The site on this CMP/dCMP-type deaminase domain-containing protein posed a problem of mixed chemistry. A loop rich in proline and valine lay beside a helix that set small alanines among polar and charged side chains, and a binder had to complement both. Effects on binding were judged by computation, so all structures and outcomes here were predicted rather than measured.

Target sequence: MSAADVSPVPVPPSMSTGDAELLTAAQALLARVWQPDRHEVATALRTADGRVHTGIHVEGSCRRSSICAEGVAMGTARGALPAEAPLSIVSVVSVQIKPAGRFRIIAPCGVCRELISDYCPDATVWVTTVDGDEPVPLRALDLLPEKSRRRW

Starting design, a 94-residue minibinder: GLAEMEAEIRAQEAEVEKIKKYLDEAEKAAEGLEPGDRNEAKFLVLETRNYIADFEEAARKFRRGENEKAMFKRATVLFETIVIAARMISNVLN

Computed backbone of the complex, before any changes:
């Protein structure tokens, strides 16, 4: 199945233009480089300076060696910022292609929930909830109830 | 007011009609790209057409008096997103 034939996520009514841009960028990246079992998730995020950064999931044969798309995008963003600037993320959208041939906004895995909330507890993270079909914006820290945030 | 919103939607619709013609050309041009870029461009064309359909529905609801302020806001977000997506297509084709 070609990623070009996959149905895009309709823009949620609550999504701003800025967040819709992230959704578009993440899906476009995945459409370009998708490979089953290797590169199945793309992330787009915006840093406080307004720039958009993307990342692609990298699957390893050892599950612990796999790299989350969110982590790739955060590392790319970190590298684009001046050394003294904090890694400050405003909003994050991650997408996957589902077997039914459509894109879906997905929640970050537990590792990425920890990572995002460590740096940017107030970042908007778009998720499609377990019981819902409609994507919703949540605060990164709210994805980990009762987490004690690391302070840097 | 409502008259100003209607005028803005009409301006947005005029620009969307130009973008529709561009999408037809872009879809043809995408066939000449390397596979990854072709997939990206074709996806963006599809997505932009879907955004246009949603924009046109929001405009129809606005004119029918269905939640006018919300439909104007939705149409505007969709229009801005259409413009952004069209620029992304141009970047891929370039």

At the start, the binder's second helix lay across both parts of the site, with its Phe43 against the target's Pro8, Gln27, Ala28, Ala31 and Phe103. Its third helix met target Thr17, Glu21 and Thr24.

Round 1 combined E40R, V77I and E80L. Binder Glu40 had rested on target Ala28 and formed a salt bridge with Arg32, Val77 had grazed the target loop from Met15 to Thr17, and Glu80 had hydrogen-bonded to target Thr17. Under these replacements, predicted affinity fell sharply. The variant could not be placed reliably. An arginine facing target Arg32 would plausibly turn attraction into repulsion, though that change was not tested alone.

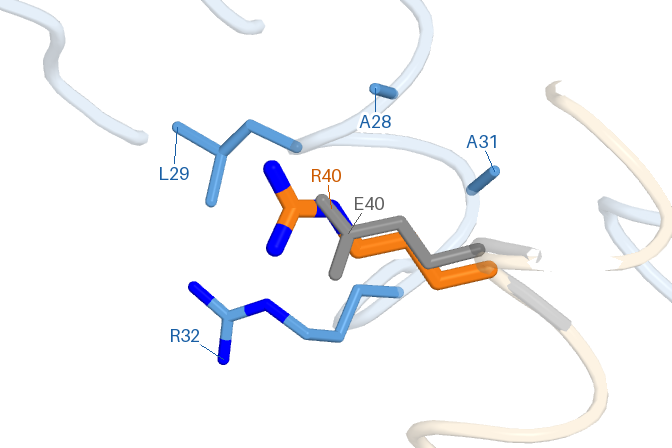
E40R overlaid on the earlier pose, with the old side chain gray, the new one orange and target Ala28, Leu29, Ala31 and Arg32 blue. Dashes in these pictures mark polar contacts in a single prediction; only those that persist from model to model count as bonds in the text.

Round 2 tried E40L, K42T and V77L, changing the binder's salt-bridging glutamate, a lysine that skimmed target Ala4, and the valine near target Ser16. Judged against the best design so far, the set conferred greatly diminished modelled binding. No dependable binding mode emerged. Leucine cannot pair with the charge of target Arg32, which may have contributed.

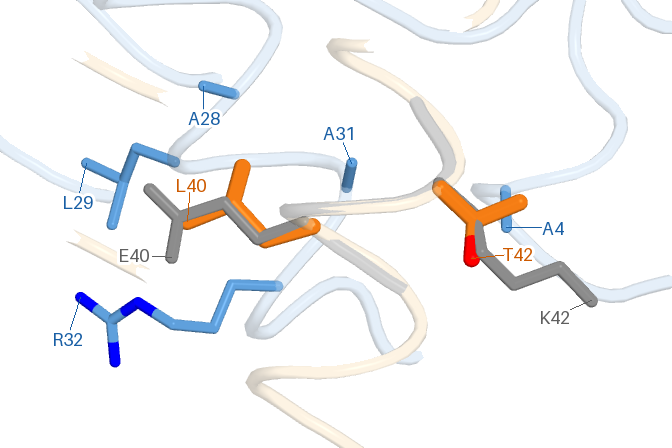
E40L and K42T on the earlier pose, near target Ala4, Ala28 and Arg32.

Round 3 brought G36W, D37W and E80L. Binder Gly36 and Asp37 had only brushed target Arg32, while Glu80 had lain against target Thr17. The computed outcome for engagement of the target was a large loss. The binder's position became uncertain. Two bulky indole rings may have crowded the rim of the interface, but their effect could not be separated from that of E80L.

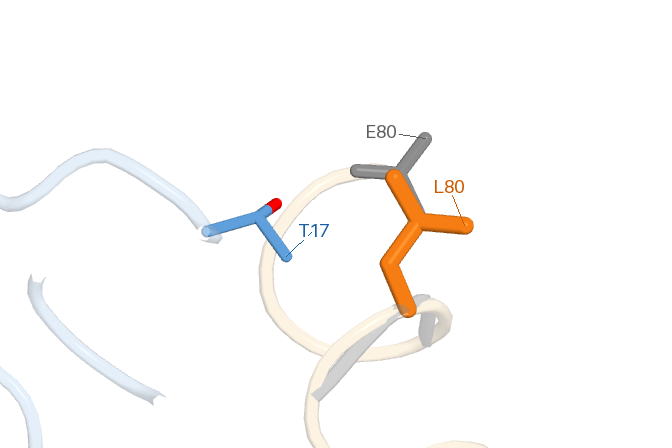
E80L on the earlier pose, beside target Thr17.

Round 4 made the single replacement R74I, where the binder's arginine had lightly touched target Val11 and Pro13. Carrying R74I, the binder was predicted to attach far less firmly. There was no trustworthy complex to inspect. Possibly a short, branched side chain with no hydrogen-bond donor had little to offer this stretch of loop.

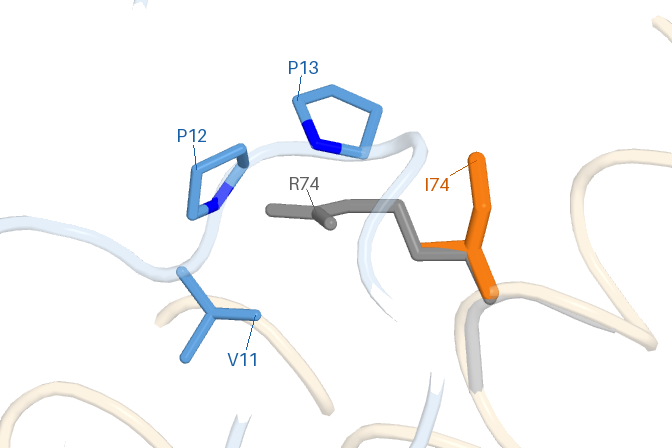
R74I on the earlier pose, with target Val11, Pro12 and Pro13.

Round 5 tested K42E, reversing the charge of a binder residue in marginal contact with target Ala4. Our calculations indicated that it strongly disfavored complex formation. The variant had no well-defined placement, and so faint an original contact did not explain the result.

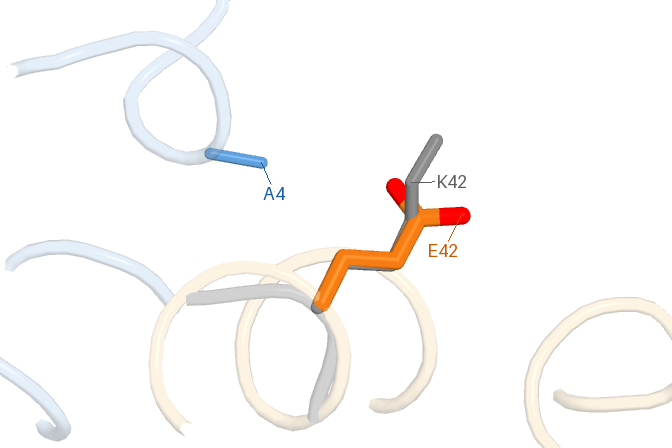
K42E on the earlier pose, next to target Ala4.

Round 6 introduced L44E at a binder leucine that had sat against target Ala28. This replacement greatly weakened predicted affinity, and the geometry of the complex was left unresolved. A carboxylate pressed against an alanine methyl group would probably shed water without gaining a polar partner.

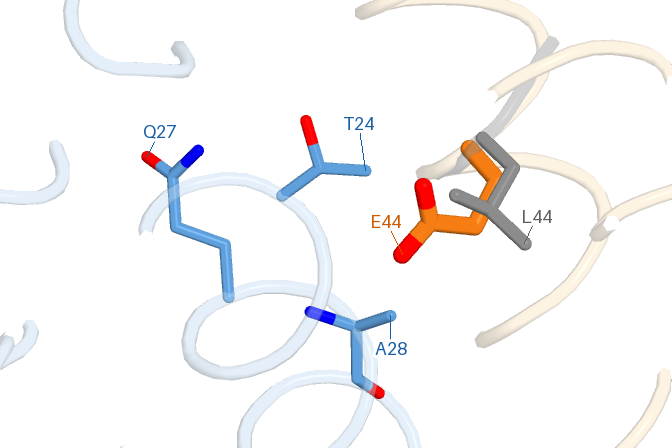
L44E on the earlier pose, with target Thr24, Gln27 and Ala28.

Round 7 grouped L44F, E80F and I84V, at binder positions that had touched target Ala28, Thr17 and Glu21, respectively. Under this combination, computed affinity dropped steeply. No reliable contacts could be read. The aromatic rings may have been too large for their places, although the smaller valine could also have played a part.

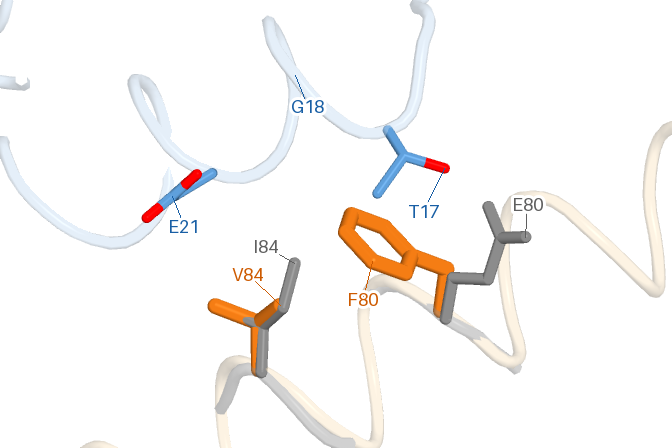
I84V and E80F on the earlier pose, by target Thr17, Gly18 and Glu21.

Round 8 made the replacement L46K, where the binder's leucine had leaned on target Pro8. Judged against the best design so far, still the starting sequence, it conferred greatly improved predicted binding and was carried forward. Lys46 donated a hydrogen bond to the backbone of target Asp5. Elsewhere, binder Arg74 gained a hydrogen bond to the backbone of target Val11, and binder Leu78 settled against that valine. Lysine's long, amine-tipped chain probably tethered the loop and helped it lie along the binder.

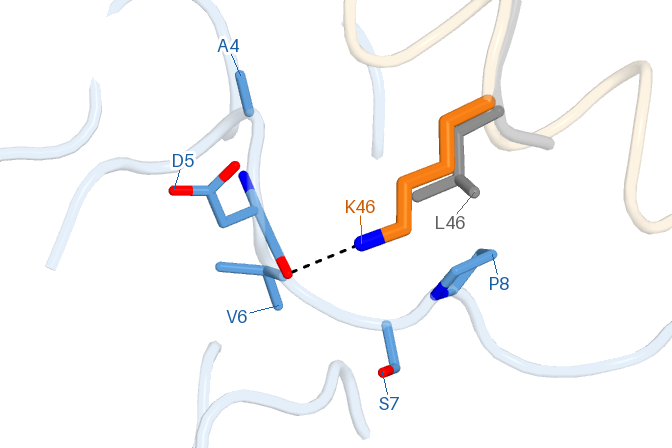
L46K beside the target stretch from Ala4 to Pro8.

Round 9 combined F43Y, L44V and Y51P. Binder Phe43 had nestled among target Pro8, Gln27, Ala28, Ala31 and Phe103, Leu44 had met target Ala28, and Tyr51 had touched target Val11 and hydrogen-bonded to Thr24. The modelled outcome for engagement was a heavy loss, with no credible arrangement of the chains. Each replacement offered a possible cause: a hydroxyl in largely nonpolar surroundings, a shortened side chain, or a proline disrupting a helix.

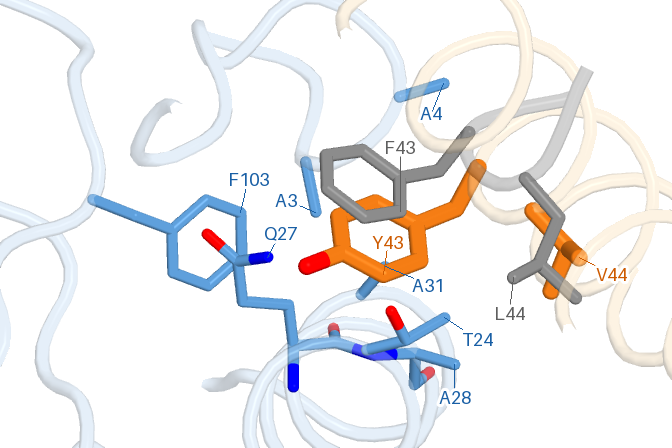
F43Y and L44V on the earlier pose, among target residues including Gln27, Ala28, Ala31 and Phe103.

Round 10 tested L44I, exchanging the binder leucine on target Ala28 for its isomer. Carrying L44I, the binder was expected to hold the target much less firmly. Ile44 still reached Ala28, but binder Arg74 lost its hydrogen bond to target Val11 and binder Leu78 its packing there. Branching closer to the backbone may have shifted the helix enough to loosen those distant contacts.

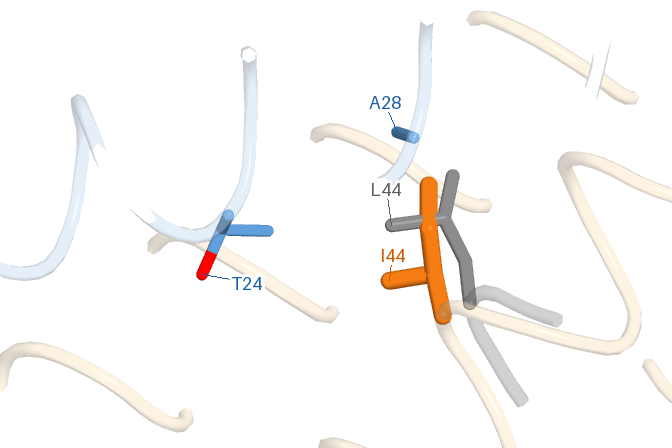
L44I with target Thr24 and Ala28.

Round 11 brought K18I, E80Q and I84K. Binder Lys18, in the first helix, had made no lasting contact, while Glu80 and Ile84 had met target Thr17 and Glu21. Our calculations indicated that the trio strongly disfavored complex formation. The binding mode was indeterminate. Although lysine might have paired with target Glu21, losing the isoleucine's nonpolar packing may have mattered more; no variant isolated this.

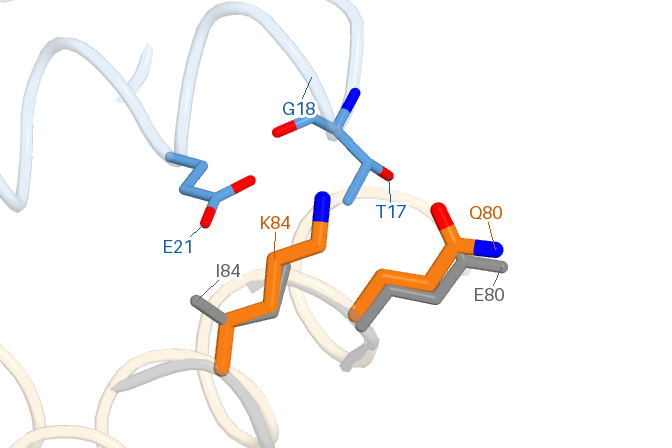
I84K and E80Q on the earlier pose, near target Thr17, Gly18 and Glu21.

Round 12 tried P35E, E68P and R74Y. Binder Pro35 and Glu68 had no persistent partner on the target, whereas Arg74 had hydrogen-bonded to the backbone of target Val11. The set improved predicted affinity, and all three joined L46K in the best design so far. Tyr74 kept the backbone hydrogen bond and added packing against target Val11 and Pro13, as suits an aromatic ring tipped with a hydroxyl. It was the likeliest contributor, since the other two positions stayed out of contact, but it was never tested alone.

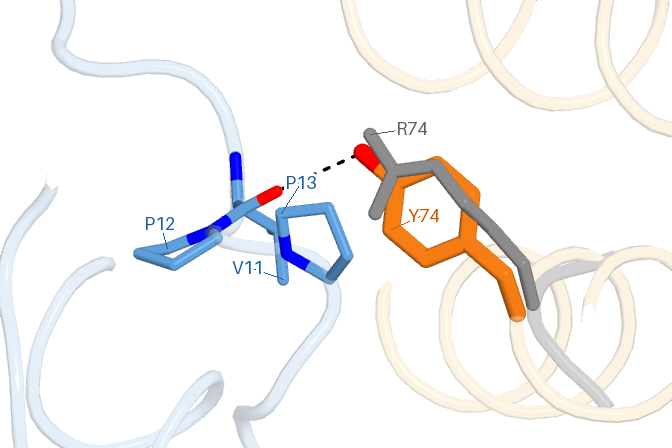
R74Y with target Val11, Pro12 and Pro13.

Round 13 grouped K46R, V77M and L78T. Binder Lys46 had bonded to the backbone of target Asp5, Val77 had skimmed target Val11 and Met15 to Thr17, and Leu78 had rested on that same Val11. Under these replacements, modelled affinity went down markedly. Arg46 bonded instead to the backbone of target Ala4 and Val6, and Met77 touched target Ser16 and made a backbone hydrogen bond with Thr17. However, Thr78 lost steady contact, binder Tyr74 lost its bond to target Val11, and binder Glu47 let go of target Thr24 and Gln27. The new contacts apparently could not repay the loosened grip around Val11 and Thr24.

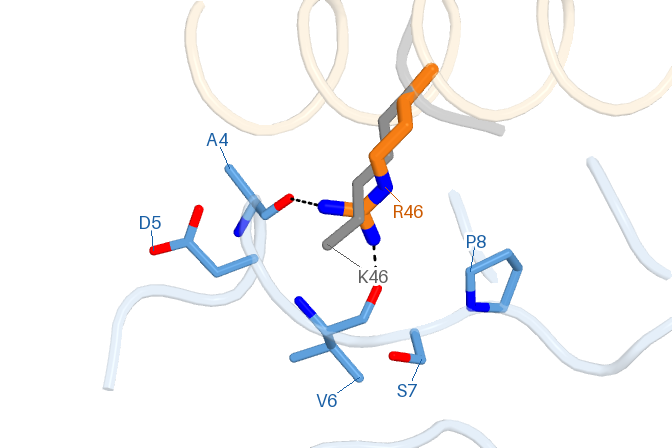
K46R alongside target Ala4, Asp5, Val6, Ser7 and Pro8.

Round 14 made V77R alone, at the binder valine that lay just within reach of the target loop. Judged against the best design so far, it conferred much poorer computed binding. Arg77 hydrogen-bonded to the backbone of target Pro13, but binder Tyr74 lost both its bond and its packing with target Val11, and binder Glu47 left target Thr24. The larger side chain probably displaced the loop.

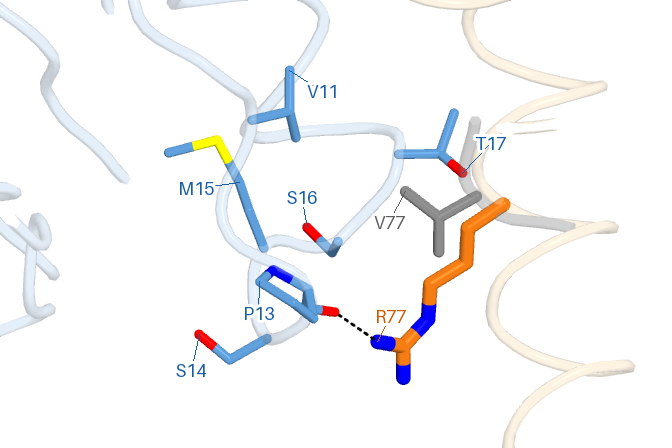
V77R with target Val11 and the stretch from Pro13 to Thr17.

Round 15 tested E47L. Binder Glu47 had lain against target Pro8 and Thr24 and hydrogen-bonded to Gln27. The predicted outcome for engagement was an improvement, and the replacement was kept. Leu47 retained the packing without the hydrogen bond. Binder Tyr51 traded its bond to target Thr24 for one to the backbone of Val9, and also came against target Pro10. A nonpolar side chain likely suited the space between a proline ring and a threonine better than a partly buried charge.

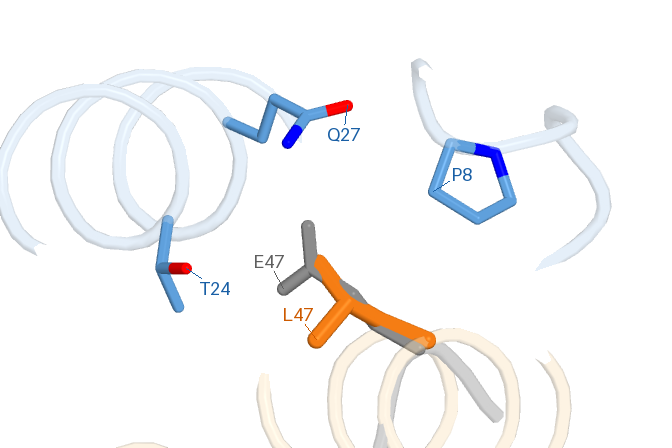
E47L among target Pro8, Thr24 and Gln27.

Round 16 introduced E80K, where the binder's glutamate had both touched and hydrogen-bonded to target Thr17. Carrying E80K, the binder was predicted to attach about as firmly as before, and the replacement was not adopted. Lys80 kept the packing but not the hydrogen bond, suggesting that neither that bond nor the negative charge was essential.

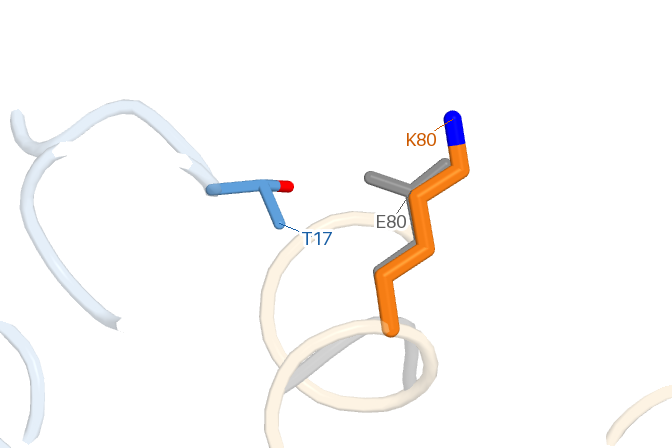
E80K next to target Thr17.

The best design overall came from round 15 and carried P35E, L46K, E47L, E68P and R74Y. Its predicted binding was far better than that of the start, and its interface was modelled with confidence.

Final sequence: GLAEMEAEIRAQEAEVEKIKKYLDEAEKAAEGLEEGDRNEAKFLVKLTRNYIADFEEAARKFRRGENPKAMFKYATVLFETIVIAARMISNVLN

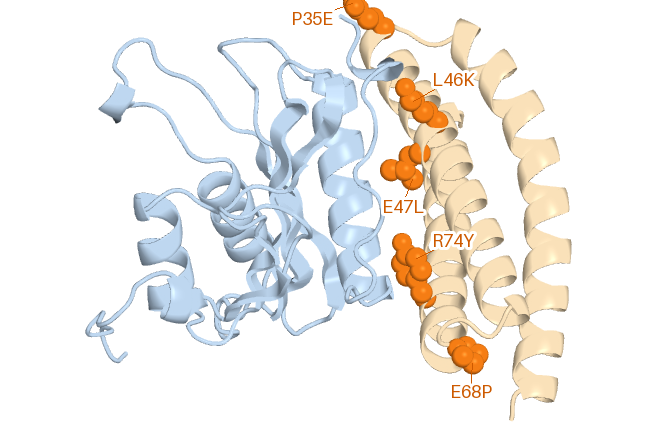
The whole final complex, with the target pale blue, the binder pale orange and the side chains that differ from the start as orange spheres.

Taken together, the predictions favored a binder that hydrogen-bonded to the backbone of the target's N-terminal stretch while covering its prolines and valines. Binder Lys46, Tyr51 and Tyr74 supplied the donors, to target Asp5, Val9 and Val11, and binder Leu78 added nonpolar packing on Val11. Toward the target helix, the favored design had an aromatic Phe43, leucines at 44 and 47, nonpolar Ile84 and Met88, and an acidic Glu40 opposite target Arg32, although positions 40, 43 and 84 were changed only in combinations and 88 not at all. Binder position 80 tolerated a long side chain of either charge. The calculations argued against acid at binder positions 42 or 44, isoleucine at 44 or 74, arginine at 77, and new contacts gained at the cost of the hold on target Val11.